# Fitting an antibody to the gliding motility protein GldC

A methionine at the end of a loop, with acidic residues close on either side, marks this site on GldC from Chitinophagaceae. Two helices and a few neighboring residues complete the surface facing the binder, an antibody Fv. All structures and outcomes here come from modelling: they are plausible predictions that no experiment has checked.

Target: MHKSTISIDVVLDDNKVPDHISWKASDSSADDAQAAKAMMVAFWDSADKSALRMDLWTKDMMVDEMGDFFYQTLSSMSDTLKRATNYGDLAEDLKAFSKTFNEKFRAKQIAENKAD

Starting design: VH: QVQLQQSDAELVKPGASVKISCKASGYKNKKYEIHWVKQKPEQGLEWIGYINVEYGRTKYNEKFKGKATLTADKSSSTAYMQLNSLTSEDSAVYFCKMYIFDYWGQGTTLTVSS VL: DIVMTQSQKFMSTSLGNRVSVTCKASQNVNMNVAWFQQKPGQSPKTLIYSADMRASGVPDRFTGSGSGTDFTLTINNVQSEDLAEYFCQQSHSLPYTFGGGTKLEIK

Predicted starting complex, target first:
Amino acid sequence: MHKSTISIDVVLDDNKVPDHISWKASDSSADDAQAAKAMMVAFWDSADKSALRMDLWTKDMMVDEMGDFFYQTLSSMSDTLKRATNYGDLAEDLKAFSKTFNEKFRAKQIAENKAD
Amino acid sequence: QVQLQQSDAELVKPGASVKISCKASGYKNKKYEIHWVKQKPEQGLEWIGYINVEYGRTKYNEKFKGKATLTADKSSSTAYMQLNSLTSEDSAVYFCKMYIFDYWGQGTTLTVSS
Amino acid sequence: DIVMTQSQKFMSTSLGNRVSVTCKASQNVNMNVAWFQQKPGQSPKTLIYSADMRASGVPDRFTGSGSGTDFTLTINNVQSEDLAEYFCQQSHSLPYTFGGGTKLEIK
Repeated sequence: MHKSTISIDVVLDDNKVPDHISWKASDSSADDAQAAKAMMVAFWDSADKSALRMDLWTKDMMVDEMGDFFYQTLSSMSDTLKRATNYGDLAEDLKAFSKTFNEKFRAKQIAENKAD
Repeated sequence: QVQLQQSDAELVKPGASVKISCKASGYKNKKYEIHWVKQKPEQGLEWIGYINVEYGRTKYNEKFKGKATLTADKSSSTAYMQLNSLTSEDSAVYFCKMYIFDYWGQGTTLTVSS
Repeated sequence: DIVMTQSQKFMSTSLGNRVSVTCKASQNVNMNVAWFQQKPGQSPKTLIYSADMRASGVPDRFTGSGSGTDFTLTINNVQSEDLAEYFCQQSHSLPYTFGGGTKLEIK
């Protein structure tokens, strides 16, 4: 039996907005806490059969970074789905959507910057 | 449209300092990072660091700590890079770039002449 | 620091041909690679982001591929305006680093 600890520290400003996020895993090769601009954590509650989520981002997280974060998260979830279920067809569908999302997100940002 | 306008070319003496500007216009979001890149002929591109213009947060390539100082004026949407203790190795074209999208400044040529 | 290696400094090709520029990362960078085109006297221009996504306004003849450590920019139906230097860049971890560049010549 081996215990592994993941520690997440969130510093909030006076308006309760995350100013700094850092994390450390006890079993990782990284010895120092690492900074992050955003996090998405989900817990599957076995009693309620529901996902409990903590989604936070710091005040300096940029909109285009948030789009990239969602893209990379969706892409990684497709790999996790394949490993956890072996449903390769659904995993491929999710991966394809992640690429479509990324393209559409960038197109939306570009269109908004061309206005006026 | 989004434009990044950099300050004019500089000719400076060794040991001096220079401050290069990068003014953003036409970008609607107040949160953006300005990244700085050095290009010497035949040596390619080196990433120097970035600054978040709204909050003033910076990150530096370790190679440029002490050489470069990044600042910003939020009210004028202008980022600055100061280069200190100039030597001939600092002669290069310096670009600013907005992360993540493809908006580059026109470049600023720095010549350090002894 | 992650080293990005473009093993070919120069490539020569003819109009209409297909050419591939390669880039190798010293460690896994997932899909966090961009490709830039730089013509003499100009700023770089993004061609590809996220390893295989074309930037806005980039012709379909430019395609990116690869993941992990091995990446390729492919130019199909090479045109005279493709005379330029091409750089890869990783954005997986700081400091961001560039490949040494590949100069494409049209003979």

Numbering is sequential along each chain. Binder residues are marked heavy or light; all others belong to the target. Each variant is made from, and compared with, the best design so far.

## Contacts across both chains

What happens with heavy F101K + light N32S + light M53K? Heavy Phe101 rests against Asp64 and Gln109, light Asn32 hydrogen-bonds to Gln72, and light Met53 lies on Glu103. Predicted binding is sharply reduced, and no reliable pose emerges. The new lysines may clash with the helix bearing Lys99 and Arg106, but no substitution can be singled out.

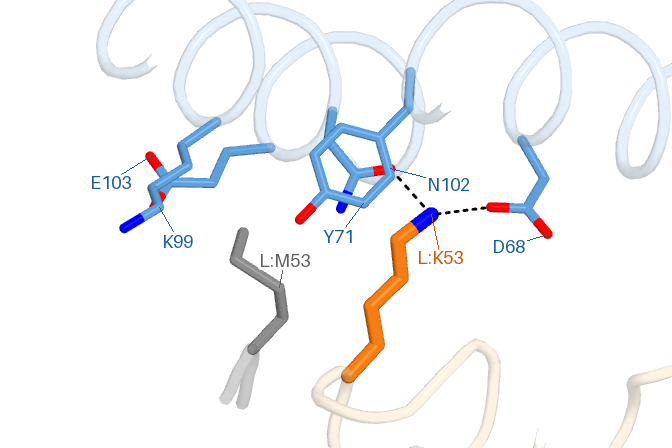
Light M53K near Lys99, Asn102 and Glu103, with the old side chain gray, the new one orange and target residues blue. Throughout, dashed lines are the polar contacts of just the one model drawn; the text follows the consensus of the predictions, so the two can differ.

How does heavy E33S + Y50W + R57G fare? Heavy Glu33 forms a salt bridge with Lys37, which heavy Tyr50 grazes, while heavy Arg57 pairs with Asp19 and Asp60. The combination is computed to be strongly unfavorable, leaving the placement uncertain. Removing these charge pairs is a plausible cause.

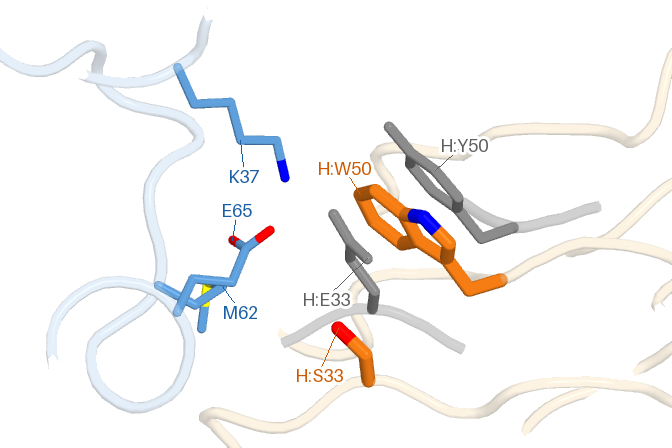
Heavy E33S + Y50W beside Lys37, Met62 and Glu65.

What about heavy Y32S + Y55I + Y99D? Heavy Tyr32 brushes Met62, heavy Tyr55 covers Lys59 and Asp60, and heavy Tyr99 lies against Met62 and Glu65. This variant is expected to reduce affinity, again without a dependable pose. It removes aromatic surface and probably brings an acid close to Glu65, where like charges would repel.

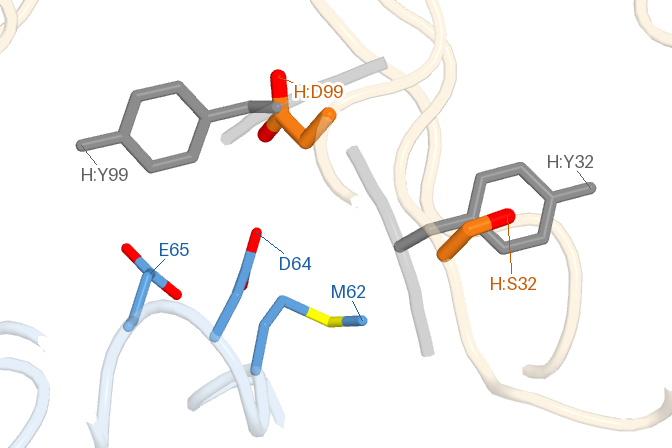
Heavy Y99D + Y32S with Met62, Asp64 and Glu65.

What does heavy F101N do to the CDR-H3 position touching Asp64 and Gln109? Predicted binding is essentially unchanged, and the phenylalanine stays. The asparagine hydrogen-bonds to Asp64, and heavy Tyr27 gains a bond to Asn113, perhaps offsetting the lost packing.

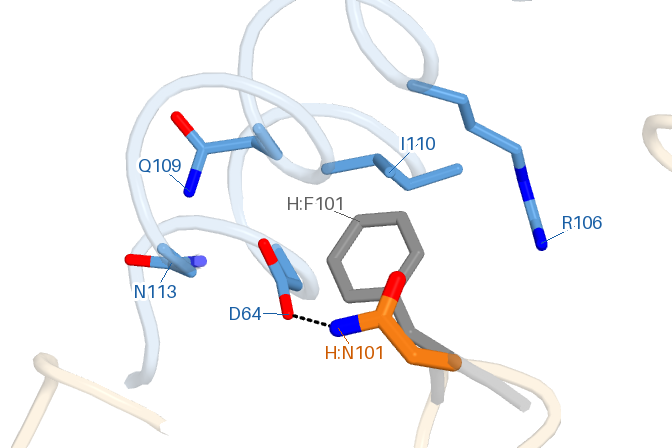
Heavy F101N among Asp64, Arg106, Gln109 and Ile110.

## CDR-L2 and its surroundings

What follows from light M53Q, which replaces the methionine lying on Glu103? It is predicted to boost binding and is carried forward. The glutamine nestles against Lys99 and Asn102, hydrogen-bonding to the backbone of the first and to the second. Light Ser50 also gains a bond to Asn102. An amide can both donate and accept hydrogen bonds, which likely suits this polar helix face.

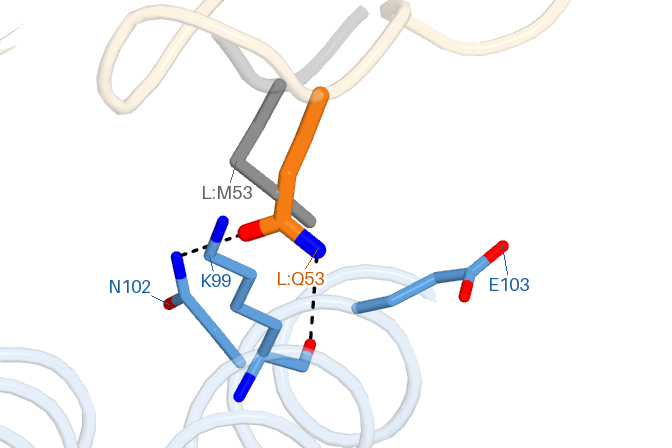
Light M53Q beside Lys99, Asn102 and Glu103.

How does light Y49Q affect the framework tyrosine resting on Arg106? The substitution is computed to be unfavorable. Glutamine hydrogen-bonds to Arg106, and neighboring residues find new bonds to Asp68 and Tyr71. However, light Asp52 loses its salt bridge with Lys99, and light Ser50 its bond to Asn102. The ring may help position the adjoining loop.

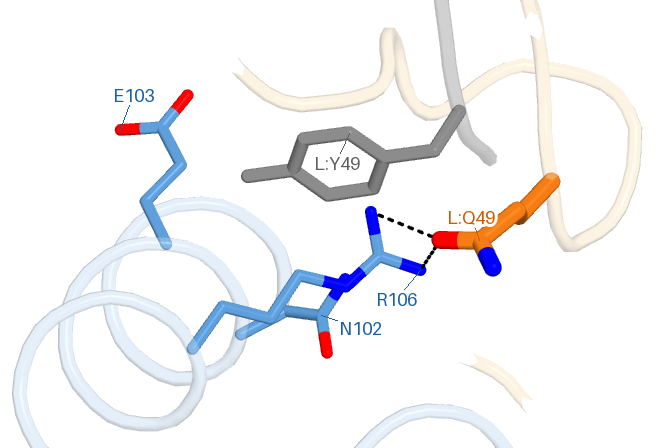
Light Y49Q near Asn102, Glu103 and Arg106.

What of heavy Y55Q + heavy R57H + light Y49D? The old residues contact, respectively, Lys59 and Asp60, Asp19 and Asp60, and Arg106. Predicted binding is reduced. Light Asp49 makes a salt bridge with Arg106, but the same CDR-L2 links to Lys99 and Asn102 disappear. Heavy His57 hydrogen-bonds to Asp60 without reaching Asp19, and heavy Gln55 only skims Asp60. The new charge pair apparently cannot cover these losses.

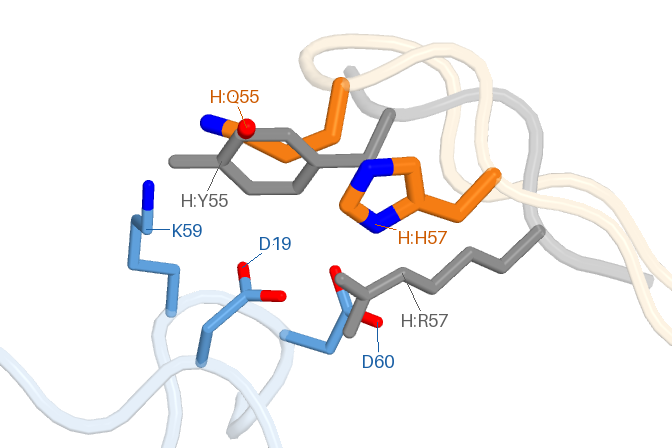
Heavy R57H + Y55Q with Asp19, Lys59 and Asp60.

What does light Q53W make of the position bonded to Lys99 and Asn102? It is predicted to diminish binding. Tryptophan spreads over Lys99, Asn102 and Glu103 but makes none of the glutamine's hydrogen bonds, and light Ser50 lets go of Tyr71 and Asn102. Extra surface seems a poor exchange for those polar links.

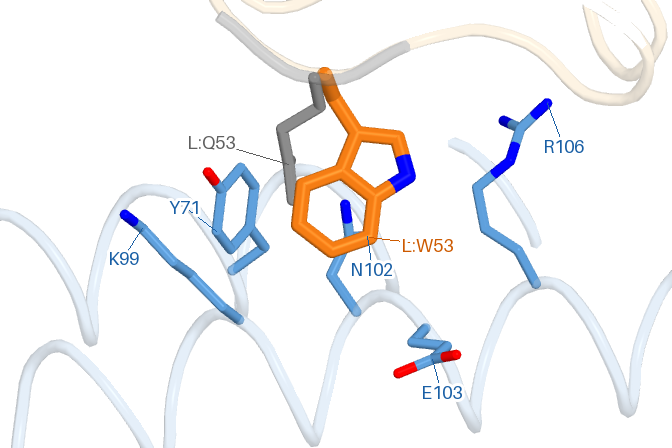
Light Q53W near Lys99, Asn102 and Glu103, with the old binder laid onto the new pose.

## The heavy loops and the acidic patch

What happens when heavy I100R replaces the CDR-H3 isoleucine touching Asp64? The change is expected to enhance affinity and joins the design. Arginine lies along both Asp64 and Asp68, while its backbone hydrogen-bonds to Arg106. A long, positive side chain probably complements this acidic helix better than a short hydrocarbon.

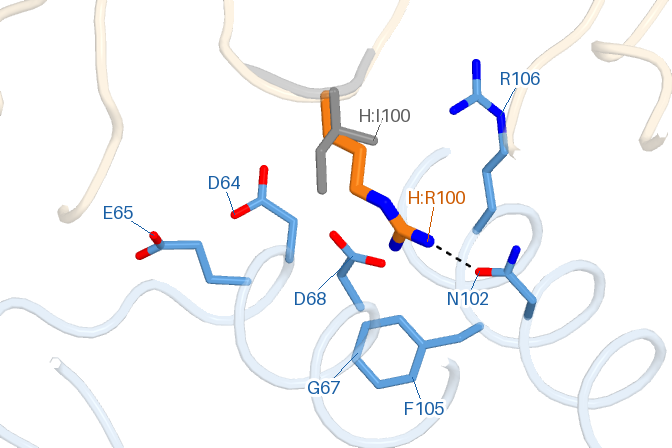
Heavy I100R among Asp64, Asp68 and Arg106.

How does heavy K31N + heavy Y55F + light N30Q turn out? Heavy Lys31 bonds to the Lys59 backbone, heavy Tyr55 covers Lys59 and Asp60, and light Asn30 has no lasting contact. Predicted binding is improved, and all three are kept. Heavy Asn31 settles against Asp60 and Met62 and bonds to the Met61 backbone. Heavy Phe55 preserves the ring's contacts, and light Gln30 just reaches Gln72. The closer fit to the loop may explain the gain, though the credit cannot be divided.

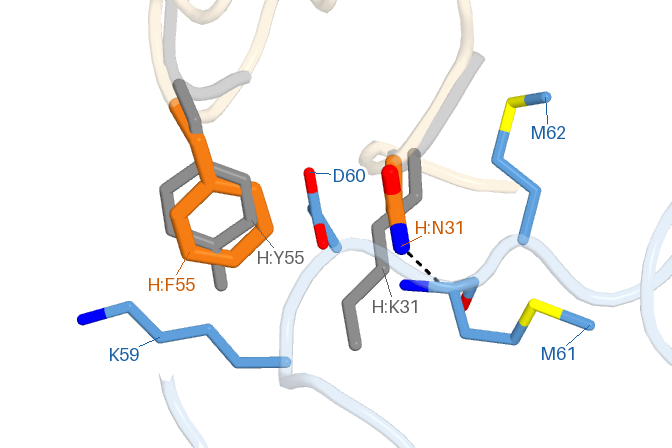
Heavy K31N + Y55F along Lys59, Asp60, Met61 and Met62.

What comes of heavy K28R + heavy N52F + light Q53H? Heavy Lys28 contacts Glu112, Asn113 and Ala115, heavy Asn52 grazes Asp60 and Met62, and light Gln53 bonds to Lys99 and Asn102. The set is computed to be unfavorable. Light His53 retains those bonds, and heavy Arg28 stays on Asn113 and Ala115. Heavy Phe52 presses on Asp60 and Met62, while heavy Asn31 loses its hold on that loop, suggesting that the ring crowds it out.

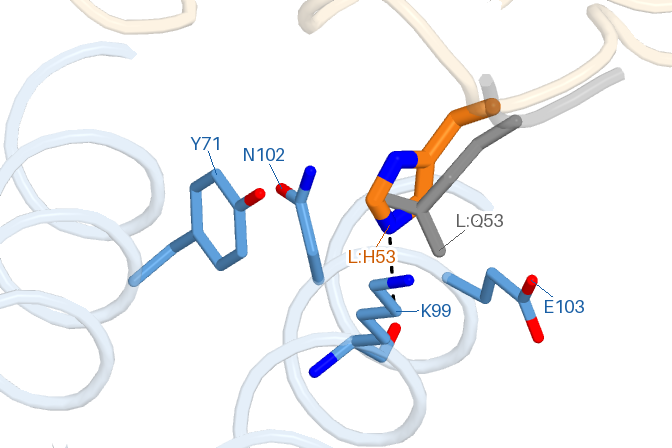
Light Q53H with Tyr71, Lys99, Asn102 and Glu103.

And heavy F101L + light L94I + light Y96F? Heavy Phe101 now touches Asp64, Arg106, Gln109 and Ile110; neither light residue contacts the target steadily. The variant is predicted to boost binding and becomes the best design so far. The leucine touches only Gln109, and the new light residues still make no stable contact. Elsewhere, heavy Asn31 gains a bond to the Asp60 backbone, and heavy Arg100 no longer sits close to the like-charged Arg106. These indirect shifts may matter, but their source is unclear.

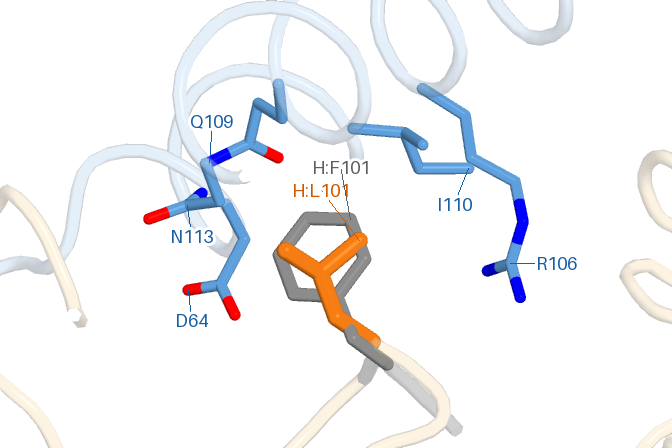
Heavy F101L near Asp64, Arg106, Gln109 and Ile110.

## Around the interface

What does light N32Y do in place of the asparagine bonded to Gln72? It is expected to reduce affinity. Tyrosine leans on Gln72 without a hydrogen bond, heavy Arg57 loses its bond to the Asp19 backbone, and heavy Arg100 again nears Arg106. The small amide seems the better partner for Gln72.

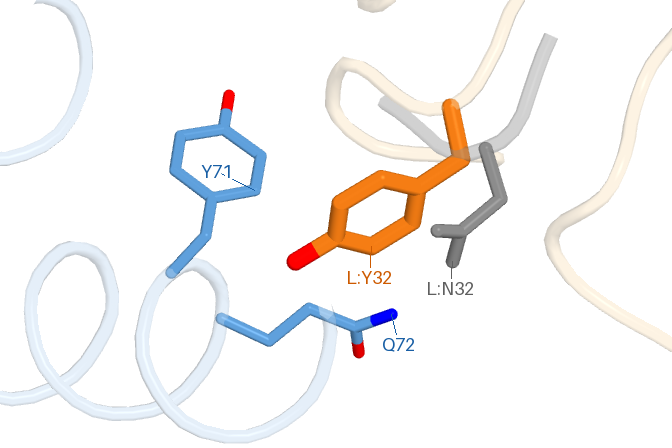
Light N32Y beside Tyr71 and Gln72.

How does heavy N52R fare where the asparagine only brushes Asp60 and Met62? Predicted binding is greatly reduced, with no trustworthy pose. Despite the nearby acid, there may be too little room for arginine, consistent with the crowding suspected for phenylalanine.

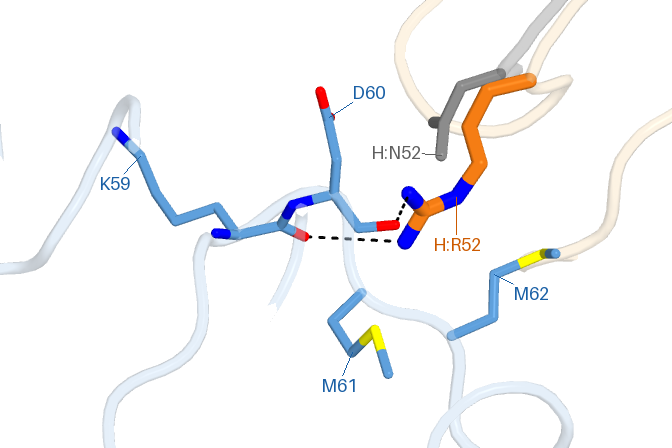
Heavy N52R near Lys59, Asp60, Met61 and Met62.

What about heavy G26H, at a CDR-H1 glycine in faint contact with Asn113? Predicted binding is about the same, and glycine is retained. Histidine is equally peripheral, probably adding little, and heavy Lys28 loses its bond to the Ala115 backbone.

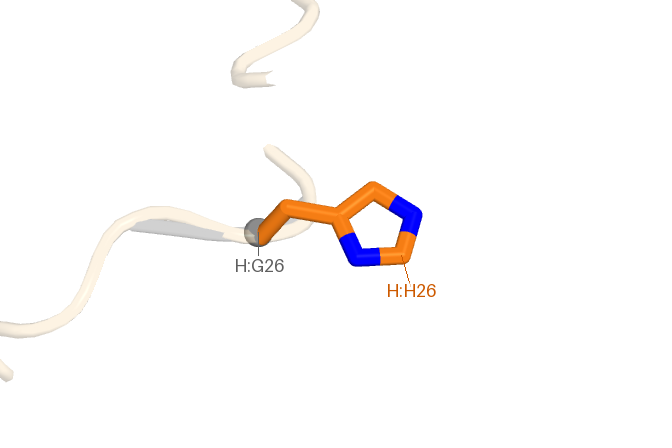
Heavy G26H, with no target residue close enough to be drawn.

What results from light A55F, where alanine grazes Arg106? It is computed to be unfavorable. The ring reaches Arg106 and Ile110, and heavy Arg100 gains a bond to Asn102. Yet that arginine also approaches Arg106, and heavy Lys28 loses its Ala115 bond, so the added bulk may disturb the fit.

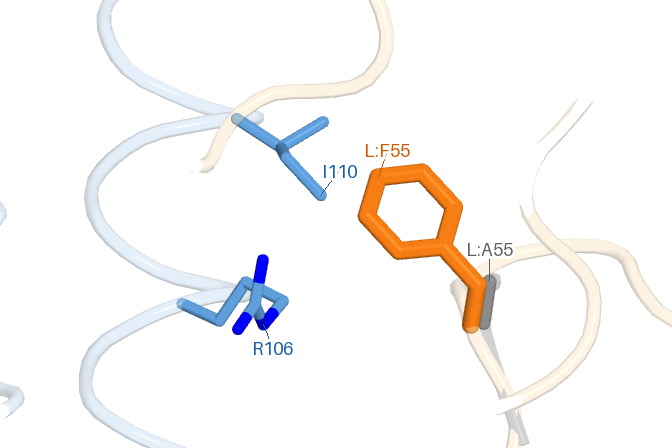
Light A55F against Arg106 and Ile110.

What happens when light Q53A shortens the side chain bonded to Lys99 and Asn102? It is predicted to diminish binding. Alanine makes no steady contact, and heavy Asn31 loses its bond to the Asp60 backbone. This supports the idea that the glutamine contributes through its own contacts.

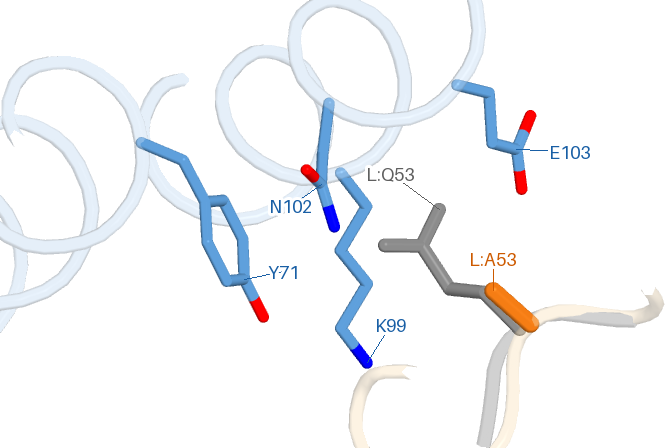
Light Q53A near Tyr71, Lys99, Asn102 and Glu103.

## The assembled interface

The best design overall carries heavy K31N + Y55F + I100R + F101L and light N30Q + M53Q + L94I + Y96F. Its predicted binding is greatly improved over the start, and its interface is modelled with confidence.

Final design: VH: QVQLQQSDAELVKPGASVKISCKASGYKNKNYEIHWVKQKPEQGLEWIGYINVEFGRTKYNEKFKGKATLTADKSSSTAYMQLNSLTSEDSAVYFCKMYRLDYWGQGTTLTVSS VL: DIVMTQSQKFMSTSLGNRVSVTCKASQNVQMNVAWFQQKPGQSPKTLIYSADQRASGVPDRFTGSGSGTDFTLTINNVQSEDLAEYFCQQSHSIPFTFGGGTKLEIK

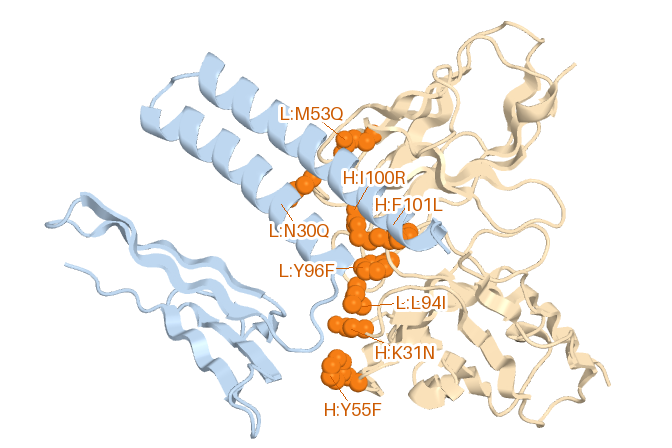
The final complex, with the target pale blue, the binder pale orange and side chains that differ from the start as orange spheres.

## What GldC asks of a binder

The predictions favor matching charges and well-placed amides. The clearest individual gains come from glutamine at light 53, bonding to Lys99 and Asn102, and arginine at heavy 100, which forms a salt bridge with Asp68 in the final design. They also favor asparagine at light 32 for Gln72 and tyrosine at light 49 against Arg106.

Less certainly, since these positions changed only in groups, they favor asparagine at heavy 31 and rings at heavy 55 and 99 around the loop from Lys59 to Met62. The same caution applies to the salt bridges from heavy Glu33 to Lys37 and from heavy Arg57 to Asp19 and Asp60. Heavy 101 appears not to need a ring.

The predictions disfavor large side chains at heavy 52 and light 32 and 55, and either tryptophan or alanine at light 53. On this surface, a new contact often comes with a predicted loss when it displaces existing hydrogen bonds or salt bridges.